# Binding the strand and helix face of an Arm DNA-binding domain: an antibody Fv mutation study

## The starting design and its footprint

The target was an Arm DNA-binding domain-containing protein from Bacteroidota; the sequence used may be one domain of a longer protein. Domains of this kind are best known from integrases, where they hold DNA.

Target sequence: MKTKTSLLFYLKKPKNYQKGPVPIYLRITVESKRAEFITGRECEPGRWNAVAGRVTGAKEAVKSVNVYLGNLEQQLLDNGRDNQKQVSERRS

The binder was an antibody Fv, a VH paired with a VL. Residues are numbered sequentially along each chain, not by an antibody scheme.

Starting design (VH and VL): VH: EVQLLESGGGLVQPGGSLRLSCAASGFIFIPNVMSWVRQAPGKGLEWVSAIGFDNGNTYYADSVKGRFTISRDNSKNTLYLQMNSLRAEDTAVYYCVKTPPLSDDDWDENKLSWGRGTTVTVSS VL: QSVLTQPPSVSEAPGQRVTIACSGSSSDIEDKYVSWYQQLPGKAPTLLIYYDDERPSGVSDRFSGSKSGTSASLAISGLQSEDEADYYCAAPDDRRITAVFGGGTKVTVL

No measured affinities support anything below: the structures and the binding outcomes are all computed predictions.

In the starting model, VH made most of the contacts. Its CDR-H1 and CDR-H2 lay along a target helix (Tyr68 to Asn79), with Phe53 against Tyr68, Asn71, Leu72 and Gln75. CDR-H3 crossed the neighbouring strands, where Leu102 met Tyr25 and Phe37, and Trp107 covered Ile28, Val30 and Ala35. Acidic CDR-H3 residues faced the target's Arg34, Arg90 and Arg91. From VL, Ile97 rested on Gly40.

## The tip of CDR-H3 and the middle of CDR-H2

Trial 1 changed VH aspartate 106 to serine. In CDR-H3, Asp106 formed a salt bridge with the target's Arg91, and its backbone hydrogen-bonded to the same residue. The mutation was predicted to weaken binding, so the starting design remained the best design so far. The model gave no reliable placement for Ser106. Serine carries no charge, so the probable cost was the salt bridge.

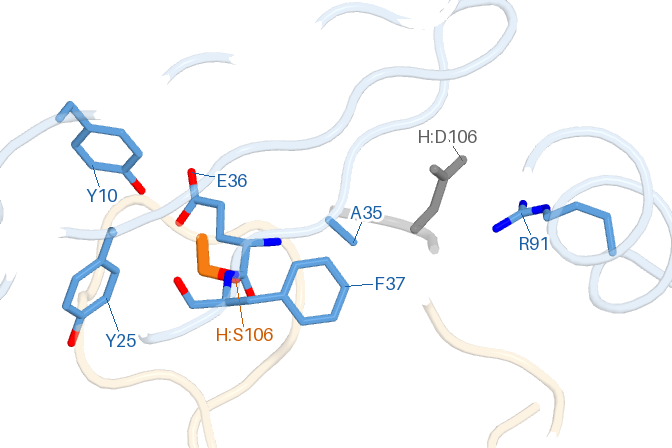
VH aspartate 106 to serine is laid onto the earlier design's pose, with the old side chain gray, the new one orange, and the target's Tyr10, Tyr25, Ala35, Glu36, Phe37 and Arg91 blue. These views use one predicted model apiece and draw its polar contacts as dashes; the text goes by what most predictions agree on, which may be fewer bonds.

Trial 2 changed VH glycine 52 to leucine. Gly52, in CDR-H2, only grazed the target's Tyr68. The mutation was predicted to strengthen binding by a large margin and became the best design so far. Leu52 made light contact with Thr39, Gly40 and Tyr68. Elsewhere, the backbone of Asp106 gained a hydrogen bond to Arg90 while that of Gly26 lost one. Leucine's added nonpolar surface may have helped, but contacts this slight do not explain so large a gain.

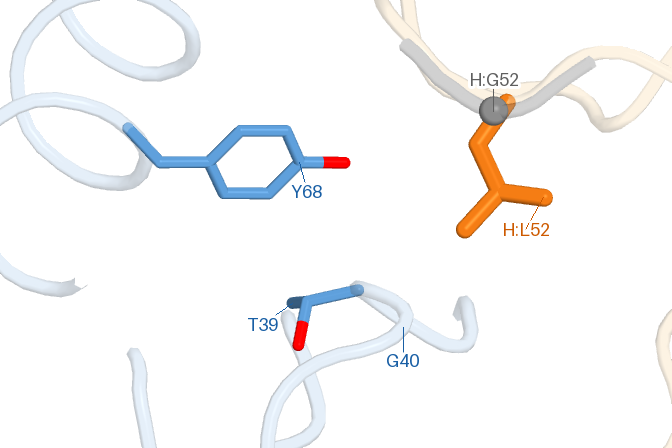
This close-up shows VH glycine 52 to leucine with the target's Thr39, Gly40 and Tyr68.

Trial 3 changed VH serine 103 to valine. In the best design so far, Ser103 of CDR-H3 met the target's Glu36 twice, through a backbone-to-backbone hydrogen bond and another from its side chain. Binding was predicted to weaken, and the mutation was dropped. Val103 still lay against Glu36 but made neither hydrogen bond, while Leu102 lost its contact with Glu36 and Asp106 its bond to Arg90. Valine's nonpolar side chain cannot hydrogen-bond, which probably made it a poorer partner for a charged residue.

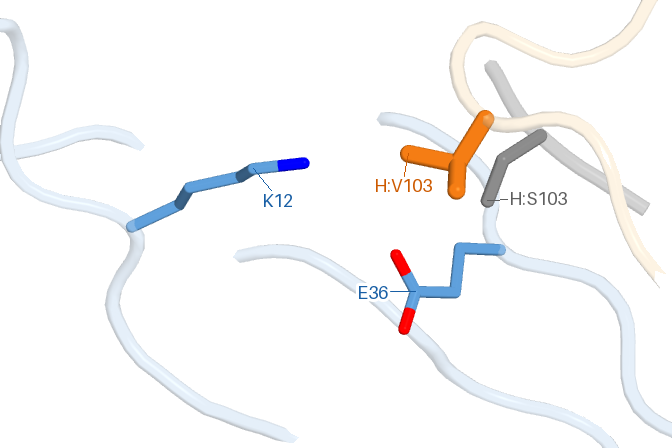
VH serine 103 to valine is shown beside the target's Lys12 and Glu36.

## CDR-H1 and CDR-H3 across the strands

Trial 4 paired two VH mutations, asparagine 32 to glycine and serine 103 to alanine. Asn32, in CDR-H1, touched the target's Phe37, and Ser103 held its hydrogen bonds to Glu36. Together they were predicted to weaken binding severely, and neither was kept. The new residues could not be placed with any certainty. Both replacements lack a side chain able to hydrogen-bond, a plausible handicap, but the pair does not show which change mattered more.

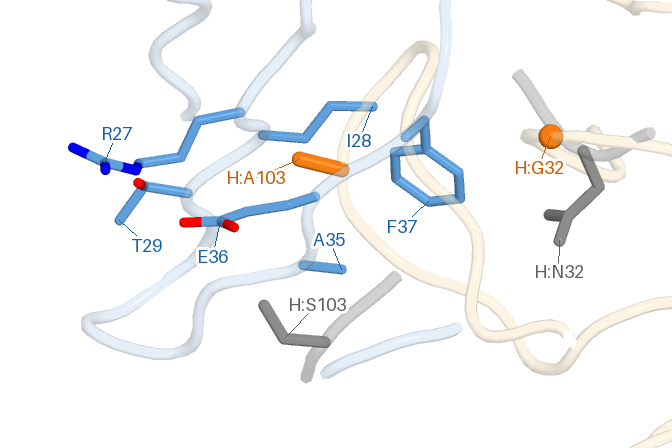
VH serine 103 to alanine and asparagine 32 to glycine are laid onto the earlier design's pose, near the target's Arg27, Ile28, Thr29, Ala35, Glu36 and Phe37.

Trial 5 combined VH phenylalanine 27 to serine with glutamate 109 to alanine. The backbone of Phe27, in CDR-H1, hydrogen-bonded to the target's Gln86; Glu109, in CDR-H3, came only loosely near Arg90. A severe loss of binding was predicted, and the best design so far stood. No dependable interface emerged for either new residue. Removing a negative charge near Arg90 may have contributed, though the two effects cannot be separated.

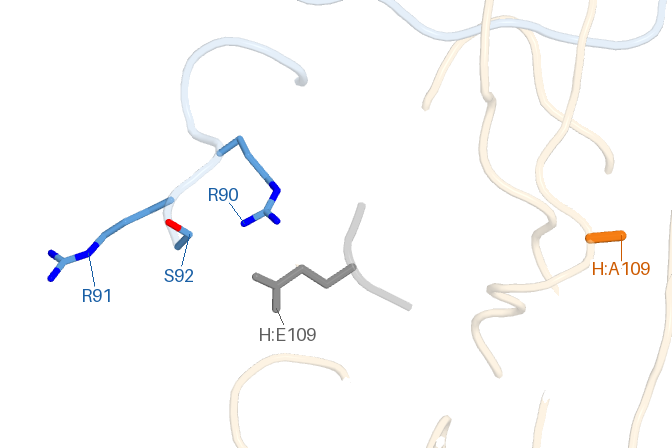
VH glutamate 109 to alanine is laid onto the earlier design's pose, with the target's Arg90, Arg91 and Ser92 drawn.

Trial 6 changed neighbouring VH residues, leucine 102 to proline and serine 103 to aspartate. Leu102 lay against the target's Tyr25, Glu36, Phe37 and Ile38 and shared a backbone hydrogen bond with Glu36, the residue that Ser103 also held. This pair was predicted to weaken binding drastically and was discarded. The modelled position of the altered loop was too uncertain to read contacts from. Aspartate would bring a negative charge close to Glu36, so repulsion is one possible cause.

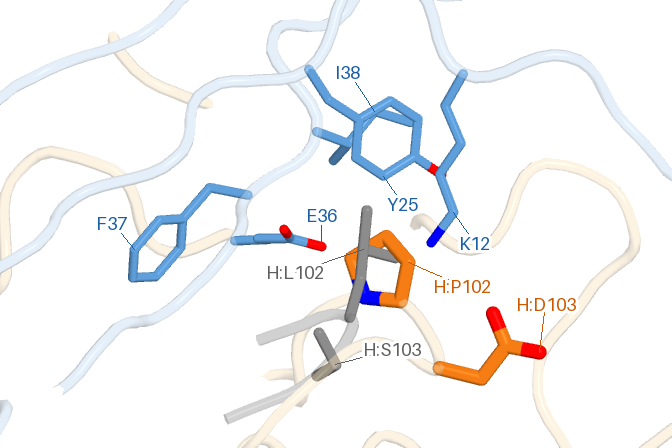
The close-up shows VH leucine 102 to proline and serine 103 to aspartate with the target's Lys12, Tyr25, Glu36, Phe37 and Ile38.

Trial 7 joined VH isoleucine 30 to valine with aspartate 104 to asparagine. Ile30, in CDR-H1, nestled against the target's Gln75, Leu76 and Asn79, while Asp104, in CDR-H3, touched Ala35. Predicted binding was about unchanged, so the pair was not carried forward. Val30 kept only Leu76, and Asn104 stayed on Ala35. Salt bridges appeared from Asp105 to Arg34 and Asp108 to Arg90, but Asn32 left Phe37 and the Asp106 backbone released Arg90. These gains and losses may have offset one another.

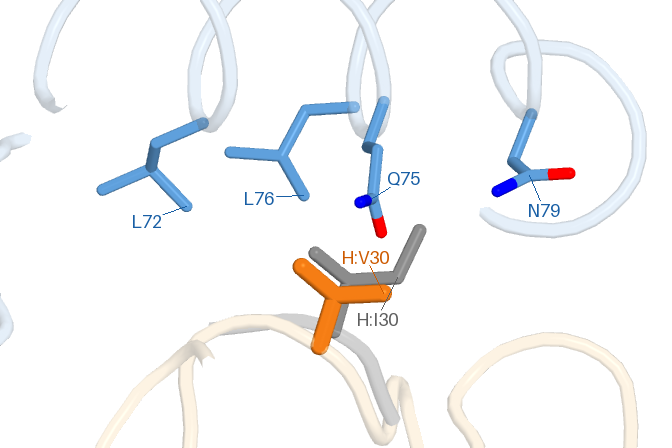
VH isoleucine 30 to valine appears here with the target's Leu72, Gln75, Leu76 and Asn79.

## The three VH loops together

Trial 8 changed VH isoleucine 28 to arginine and leucine 52 to isoleucine. Ile28, in CDR-H1, rested on the target's Asn83; Leu52 had its light contacts with Thr39, Gly40 and Tyr68. The combination was predicted to weaken binding severely and was rejected. Neither side chain had a trustworthy modelled position. Arginine puts a positive charge where a nonpolar group had been, a likely burden, although the part played by Ile52 remains unknown.

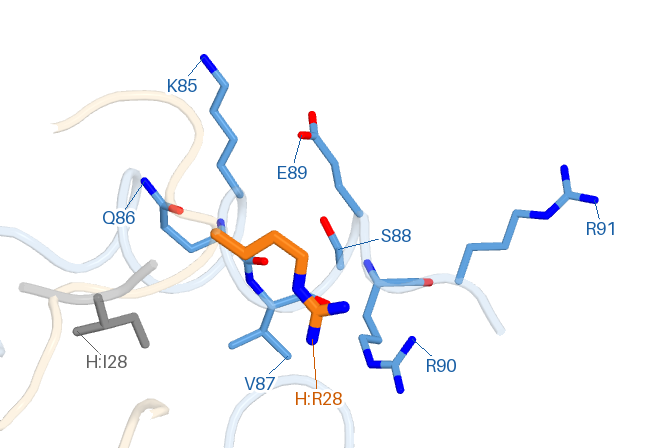
VH isoleucine 28 to arginine is laid onto the earlier design's pose, among the target's Lys85, Gln86, Val87, Ser88, Glu89, Arg90 and Arg91.

Trial 9 introduced VH phenylalanine 27 to leucine and asparagine 57 to glutamine. Phe27 still hydrogen-bonded to the target's Gln86 through its backbone, and Asn57, in CDR-H2, hydrogen-bonded to Arg41. Binding was again predicted to weaken by a large margin, leaving the best design so far in place. The new contacts could not be resolved. Leucine is still nonpolar and glutamine still has an amide, so the contacts do not explain the size of the loss.

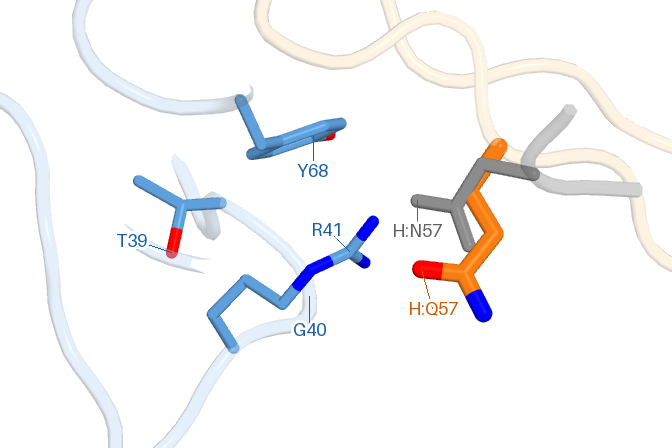
VH asparagine 57 to glutamine is laid onto the earlier design's pose, beside the target's Thr39, Gly40, Arg41 and Tyr68.

Trial 10 changed VH proline 31 to leucine and serine 103 to alanine. Pro31, in CDR-H1, sat against the target's Ile28, Phe37 and Leu76; Ser103 was bonded to Glu36 as before. The two were predicted to weaken binding greatly and were not retained. The model settled on no clear arrangement. Alanine has no hydroxyl to offer Glu36, which may account for part of the loss; whether Leu31 was harmful cannot be told.

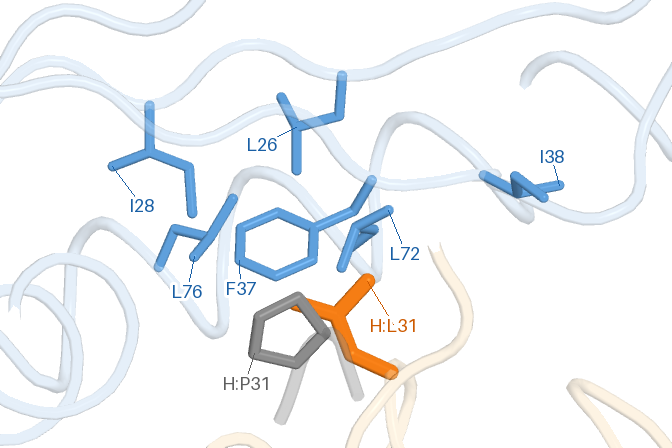
VH proline 31 to leucine is shown with the target's Leu26, Ile28, Phe37, Ile38, Leu72 and Leu76.

Trial 11 combined VH aspartate 54 to valine with serine 103 to threonine. Asp54, in CDR-H2, touched the target's Tyr68, and Ser103 kept its two hydrogen bonds to Glu36. A drastic weakening of binding was predicted, and the pair went no further. Again, the interface could not be modelled with confidence. Threonine retains a hydroxyl, so missing hydrogen-bonding ability at 103 does not readily explain the result.

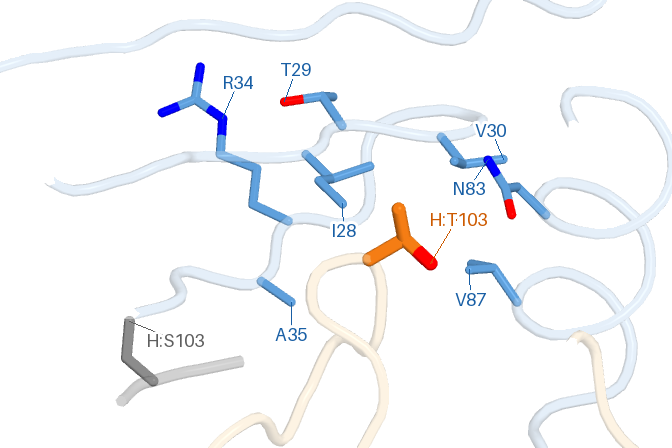
VH serine 103 to threonine is laid onto the earlier design's pose, with the target's Ile28, Thr29, Val30, Arg34, Ala35, Asn83 and Val87 drawn.

Trial 12 changed VH proline 31 to valine and phenylalanine 53 to threonine. Pro31 covered the target's Ile28, Phe37 and Leu76, while Phe53, in CDR-H2, lay on Tyr68, Asn71, Leu72 and Gln75. Together the mutations were predicted to weaken binding severely, so neither was adopted. The altered residues had no well-defined contacts. Threonine lacks the aromatic ring that had covered the helix, a probable but not isolated cause.

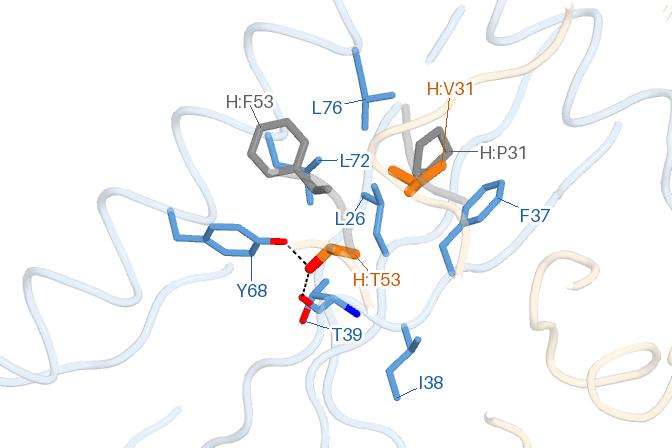
VH phenylalanine 53 to threonine and proline 31 to valine are shown with the target's Leu26, Phe37, Ile38, Thr39, Tyr68, Leu72 and Leu76.

Trial 13 changed VH aspartate 54 to leucine and tryptophan 107 to alanine. Asp54 touched the target's Tyr68; Trp107, in CDR-H3, spread over Ile28, Val30, Lys33, Ala35 and Val87. The result was a large predicted loss of binding, and the best design so far was unaltered. No firm placement was obtained. Alanine is far too small to cover the surface tryptophan had occupied, which probably mattered, though Leu54 may also have done harm.

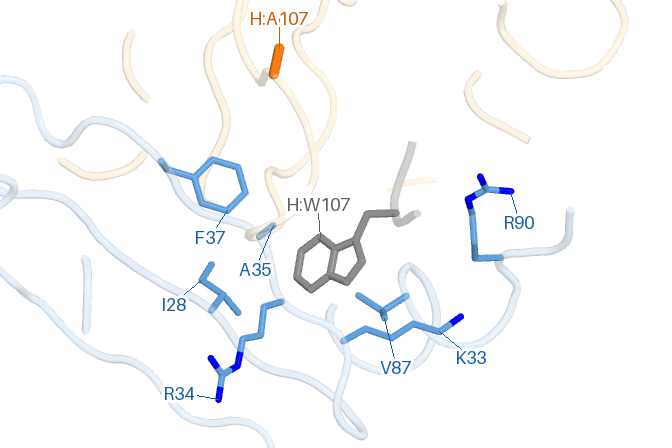
VH tryptophan 107 to alanine is laid onto the earlier design's pose, near the target's Ile28, Lys33, Arg34, Ala35, Phe37, Val87 and Arg90.

Trial 14 changed VH serine 103 to glycine and aspartate 106 to valine. Ser103 hydrogen-bonded to the target's Glu36, and the backbone of Asp106 to Arg90. The pair was predicted to weaken binding severely and was set aside. Its contacts could not be assigned. Valine removes a negative charge from a region rich in arginine, a possible reason that also fits the serine result in trial 1.

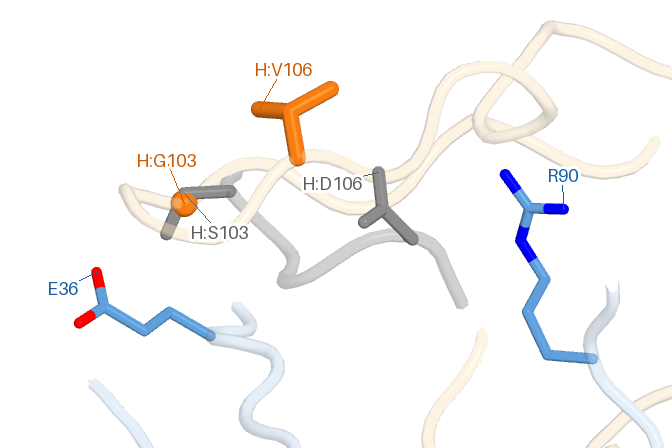
VH serine 103 to glycine and aspartate 106 to valine are laid onto the earlier design's pose, with the target's Glu36 and Arg90 drawn.

## The start of CDR-H1, CDR-H3 and CDR-L3

Trial 15 changed VH glycine 26 to tryptophan and aspartate 104 to lysine. Gly26, in CDR-H1, only brushed the target's Gln86, and Asp104 touched Ala35. The pair was predicted to strengthen binding and became the best design so far. Trp26 still only brushed Gln86, and Lys104 had no lasting contact. Around them, the Leu102 backbone exchanged its bond with Glu36 for one to Lys12. Asp106 lost its backbone bond to Arg90, but its side chain reached the backbone of Glu36 and touched Ala35; Pro101 left Phe37. The mutated residues' own contacts do not explain the gain.

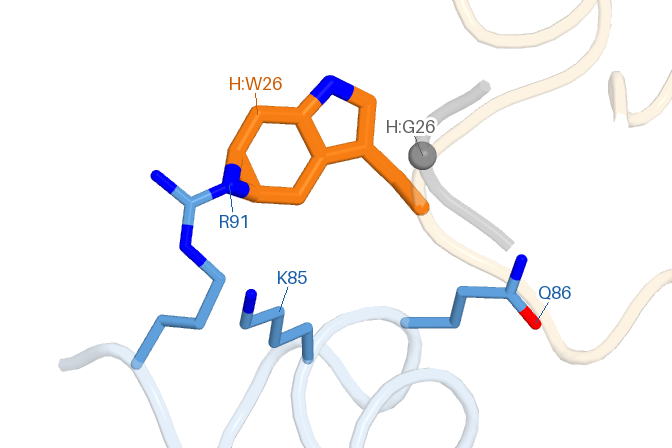
VH glycine 26 to tryptophan is shown with the target's Lys85, Gln86 and Arg91.

Trial 16 changed VH isoleucine 28 to phenylalanine and VL proline 92 to tryptophan. VH Ile28 lay against the target's Ile28, Asn83 and Val87; VL Pro92, in CDR-L3, had no lasting contact. Binding was predicted to strengthen, and both mutations were carried forward. The binder shifted on the target. Phe28 now met Ile28, Val30, Ala35 and Phe37, while VL Trp92 still touched nothing steadily. Asp105 took over from Asp106 at Ala35 and the Glu36 backbone, Ser103 reached Lys12, and Leu102 left Phe37. Phenylalanine's larger nonpolar surface suits its new neighbours, but the VL mutation was not tested separately.

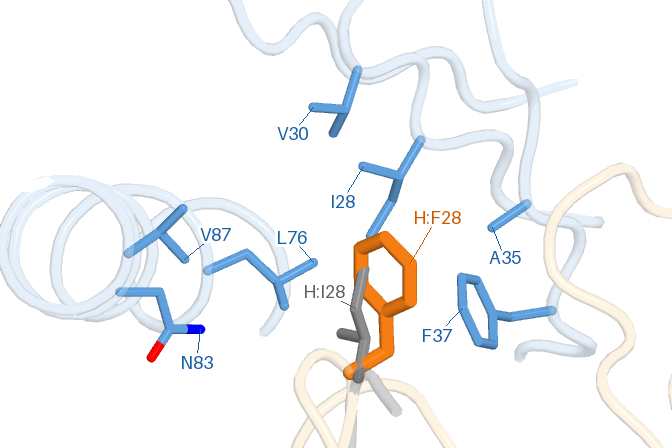
This close-up shows VH isoleucine 28 to phenylalanine with the target's Ile28, Val30, Ala35, Phe37, Leu76, Asn83 and Val87.

## VH residues facing the helix

Trial 17 changed VH phenylalanine 53 to histidine. Phe53 lay across the target's Tyr68, Asn71, Leu72 and Gln75. Predicted binding stayed about the same, and the best design so far kept its phenylalanine. His53 held on to Leu72 and hydrogen-bonded through its side chain to the backbone of Ile38, while Trp107 gained contact with Arg91. The new polar contact may have made up for the lost helix contacts.

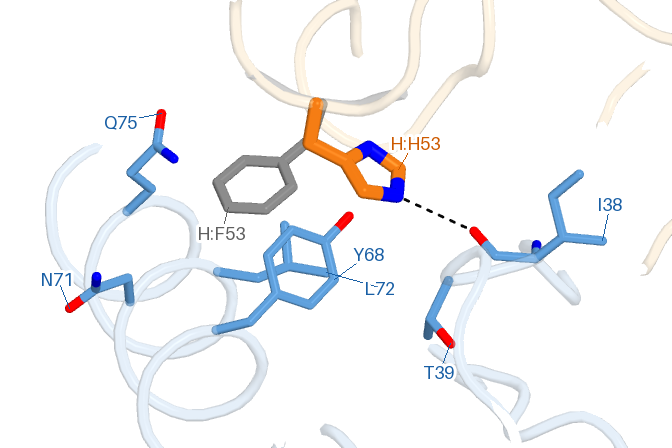
VH phenylalanine 53 to histidine is shown with the target's Ile38, Thr39, Tyr68, Asn71, Leu72 and Gln75.

Trial 18 changed VH isoleucine 30 to tyrosine and asparagine 57 to valine. Ile30 rested on the target's Gln75, Leu76 and Asn79, and Asn57 hydrogen-bonded to Arg41. The pair was predicted to weaken binding severely and was not kept. Tyr30 touched Leu72, Gln75 and Leu76 and hydrogen-bonded to Gln75, whereas Val57 only skimmed Arg41 and Tyr68. Phe53 lost Asn71, Asn74 lost its hydrogen bond to Gln75, and VL Ile97 gained Ile38. Valine cannot replace asparagine's hydrogen bond, which may explain part of the loss.

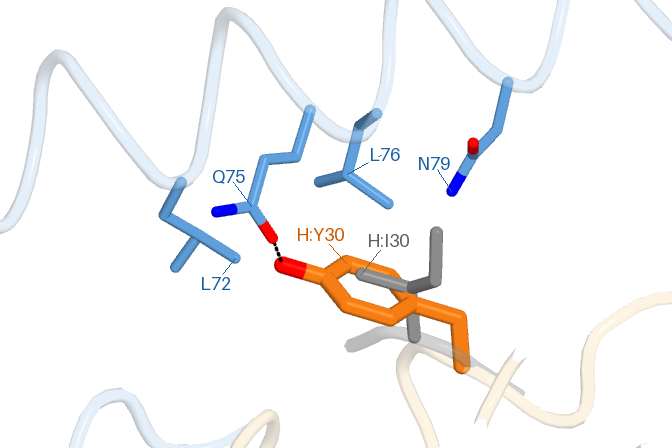
VH isoleucine 30 to tyrosine is shown with the target's Leu72, Gln75, Leu76 and Asn79.

## The final design

The best design overall was the one from trial 16. It carried glycine 26 to tryptophan, isoleucine 28 to phenylalanine, glycine 52 to leucine and aspartate 104 to lysine in VH, and proline 92 to tryptophan in VL. Its binding was predicted to be much stronger than that of the starting design.

Final design (VH and VL): VH: EVQLLESGGGLVQPGGSLRLSCAASWFFFIPNVMSWVRQAPGKGLEWVSAILFDNGNTYYADSVKGRFTISRDNSKNTLYLQMNSLRAEDTAVYYCVKTPPLSKDDWDENKLSWGRGTTVTVSS VL: QSVLTQPPSVSEAPGQRVTIACSGSSSDIEDKYVSWYQQLPGKAPTLLIYYDDERPSGVSDRFSGSKSGTSASLAISGLQSEDEADYYCAAWDDRRITAVFGGGTKVTVL

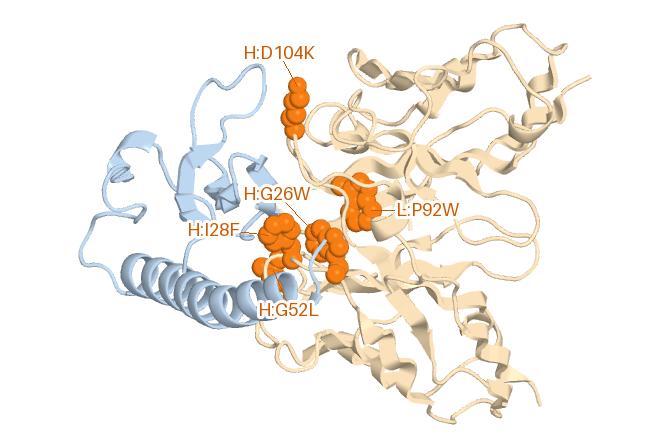
The whole final complex is shown with the target pale blue, the binder pale orange, and the side chains that differ from the start as orange spheres.

## What this target wants from a binder

The predictions favor a VH that covers the target's nonpolar strand and helix surface while meeting its charged rim with polar groups. On the helix, position 53 wants an aromatic side chain: phenylalanine and histidine were predicted to be about equal, while threonine appeared only in a poor pair. Position 30 favors a compact aliphatic residue, since valine was tolerated alongside a second mutation and tyrosine came with a severe predicted loss. Leucine at 52 has the clearest support, having been tested alone.

Over the strands, phenylalanine at 28 and tryptophan at 107 supply broad nonpolar cover. Arginine at 28 and alanine at 107 are best avoided, although each was tested only in a pair. Leu102 and Pro31 also serve this surface, and no replacement tried there was predicted to help.

In CDR-H3, serine at 103 is worth keeping. Valine alone was predicted to weaken binding, and alanine, aspartate, threonine and glycine all appeared in much weaker pairs. Aspartate at 106 is favored too: serine alone weakened predicted binding, and valine did so in a pair. Its partners moved between models, so the case for an acid here is firmer than the case for any one salt bridge.

Phe27, Asp54 and Asn57 are safer left alone, though their replacements were never isolated. Trp26 and Lys104 are supported only as a pair, and the share of VL Trp92 is unknown. In the final model, other VL residues reached the target: Tyr33 and Tyr51 met Lys12, Asp52 met Lys15, Asp94 met Tyr25, and Arg95 met Glu42. None of these was mutated, but the pairings suggest that VL should offer tyrosines and charges opposite to the target's own.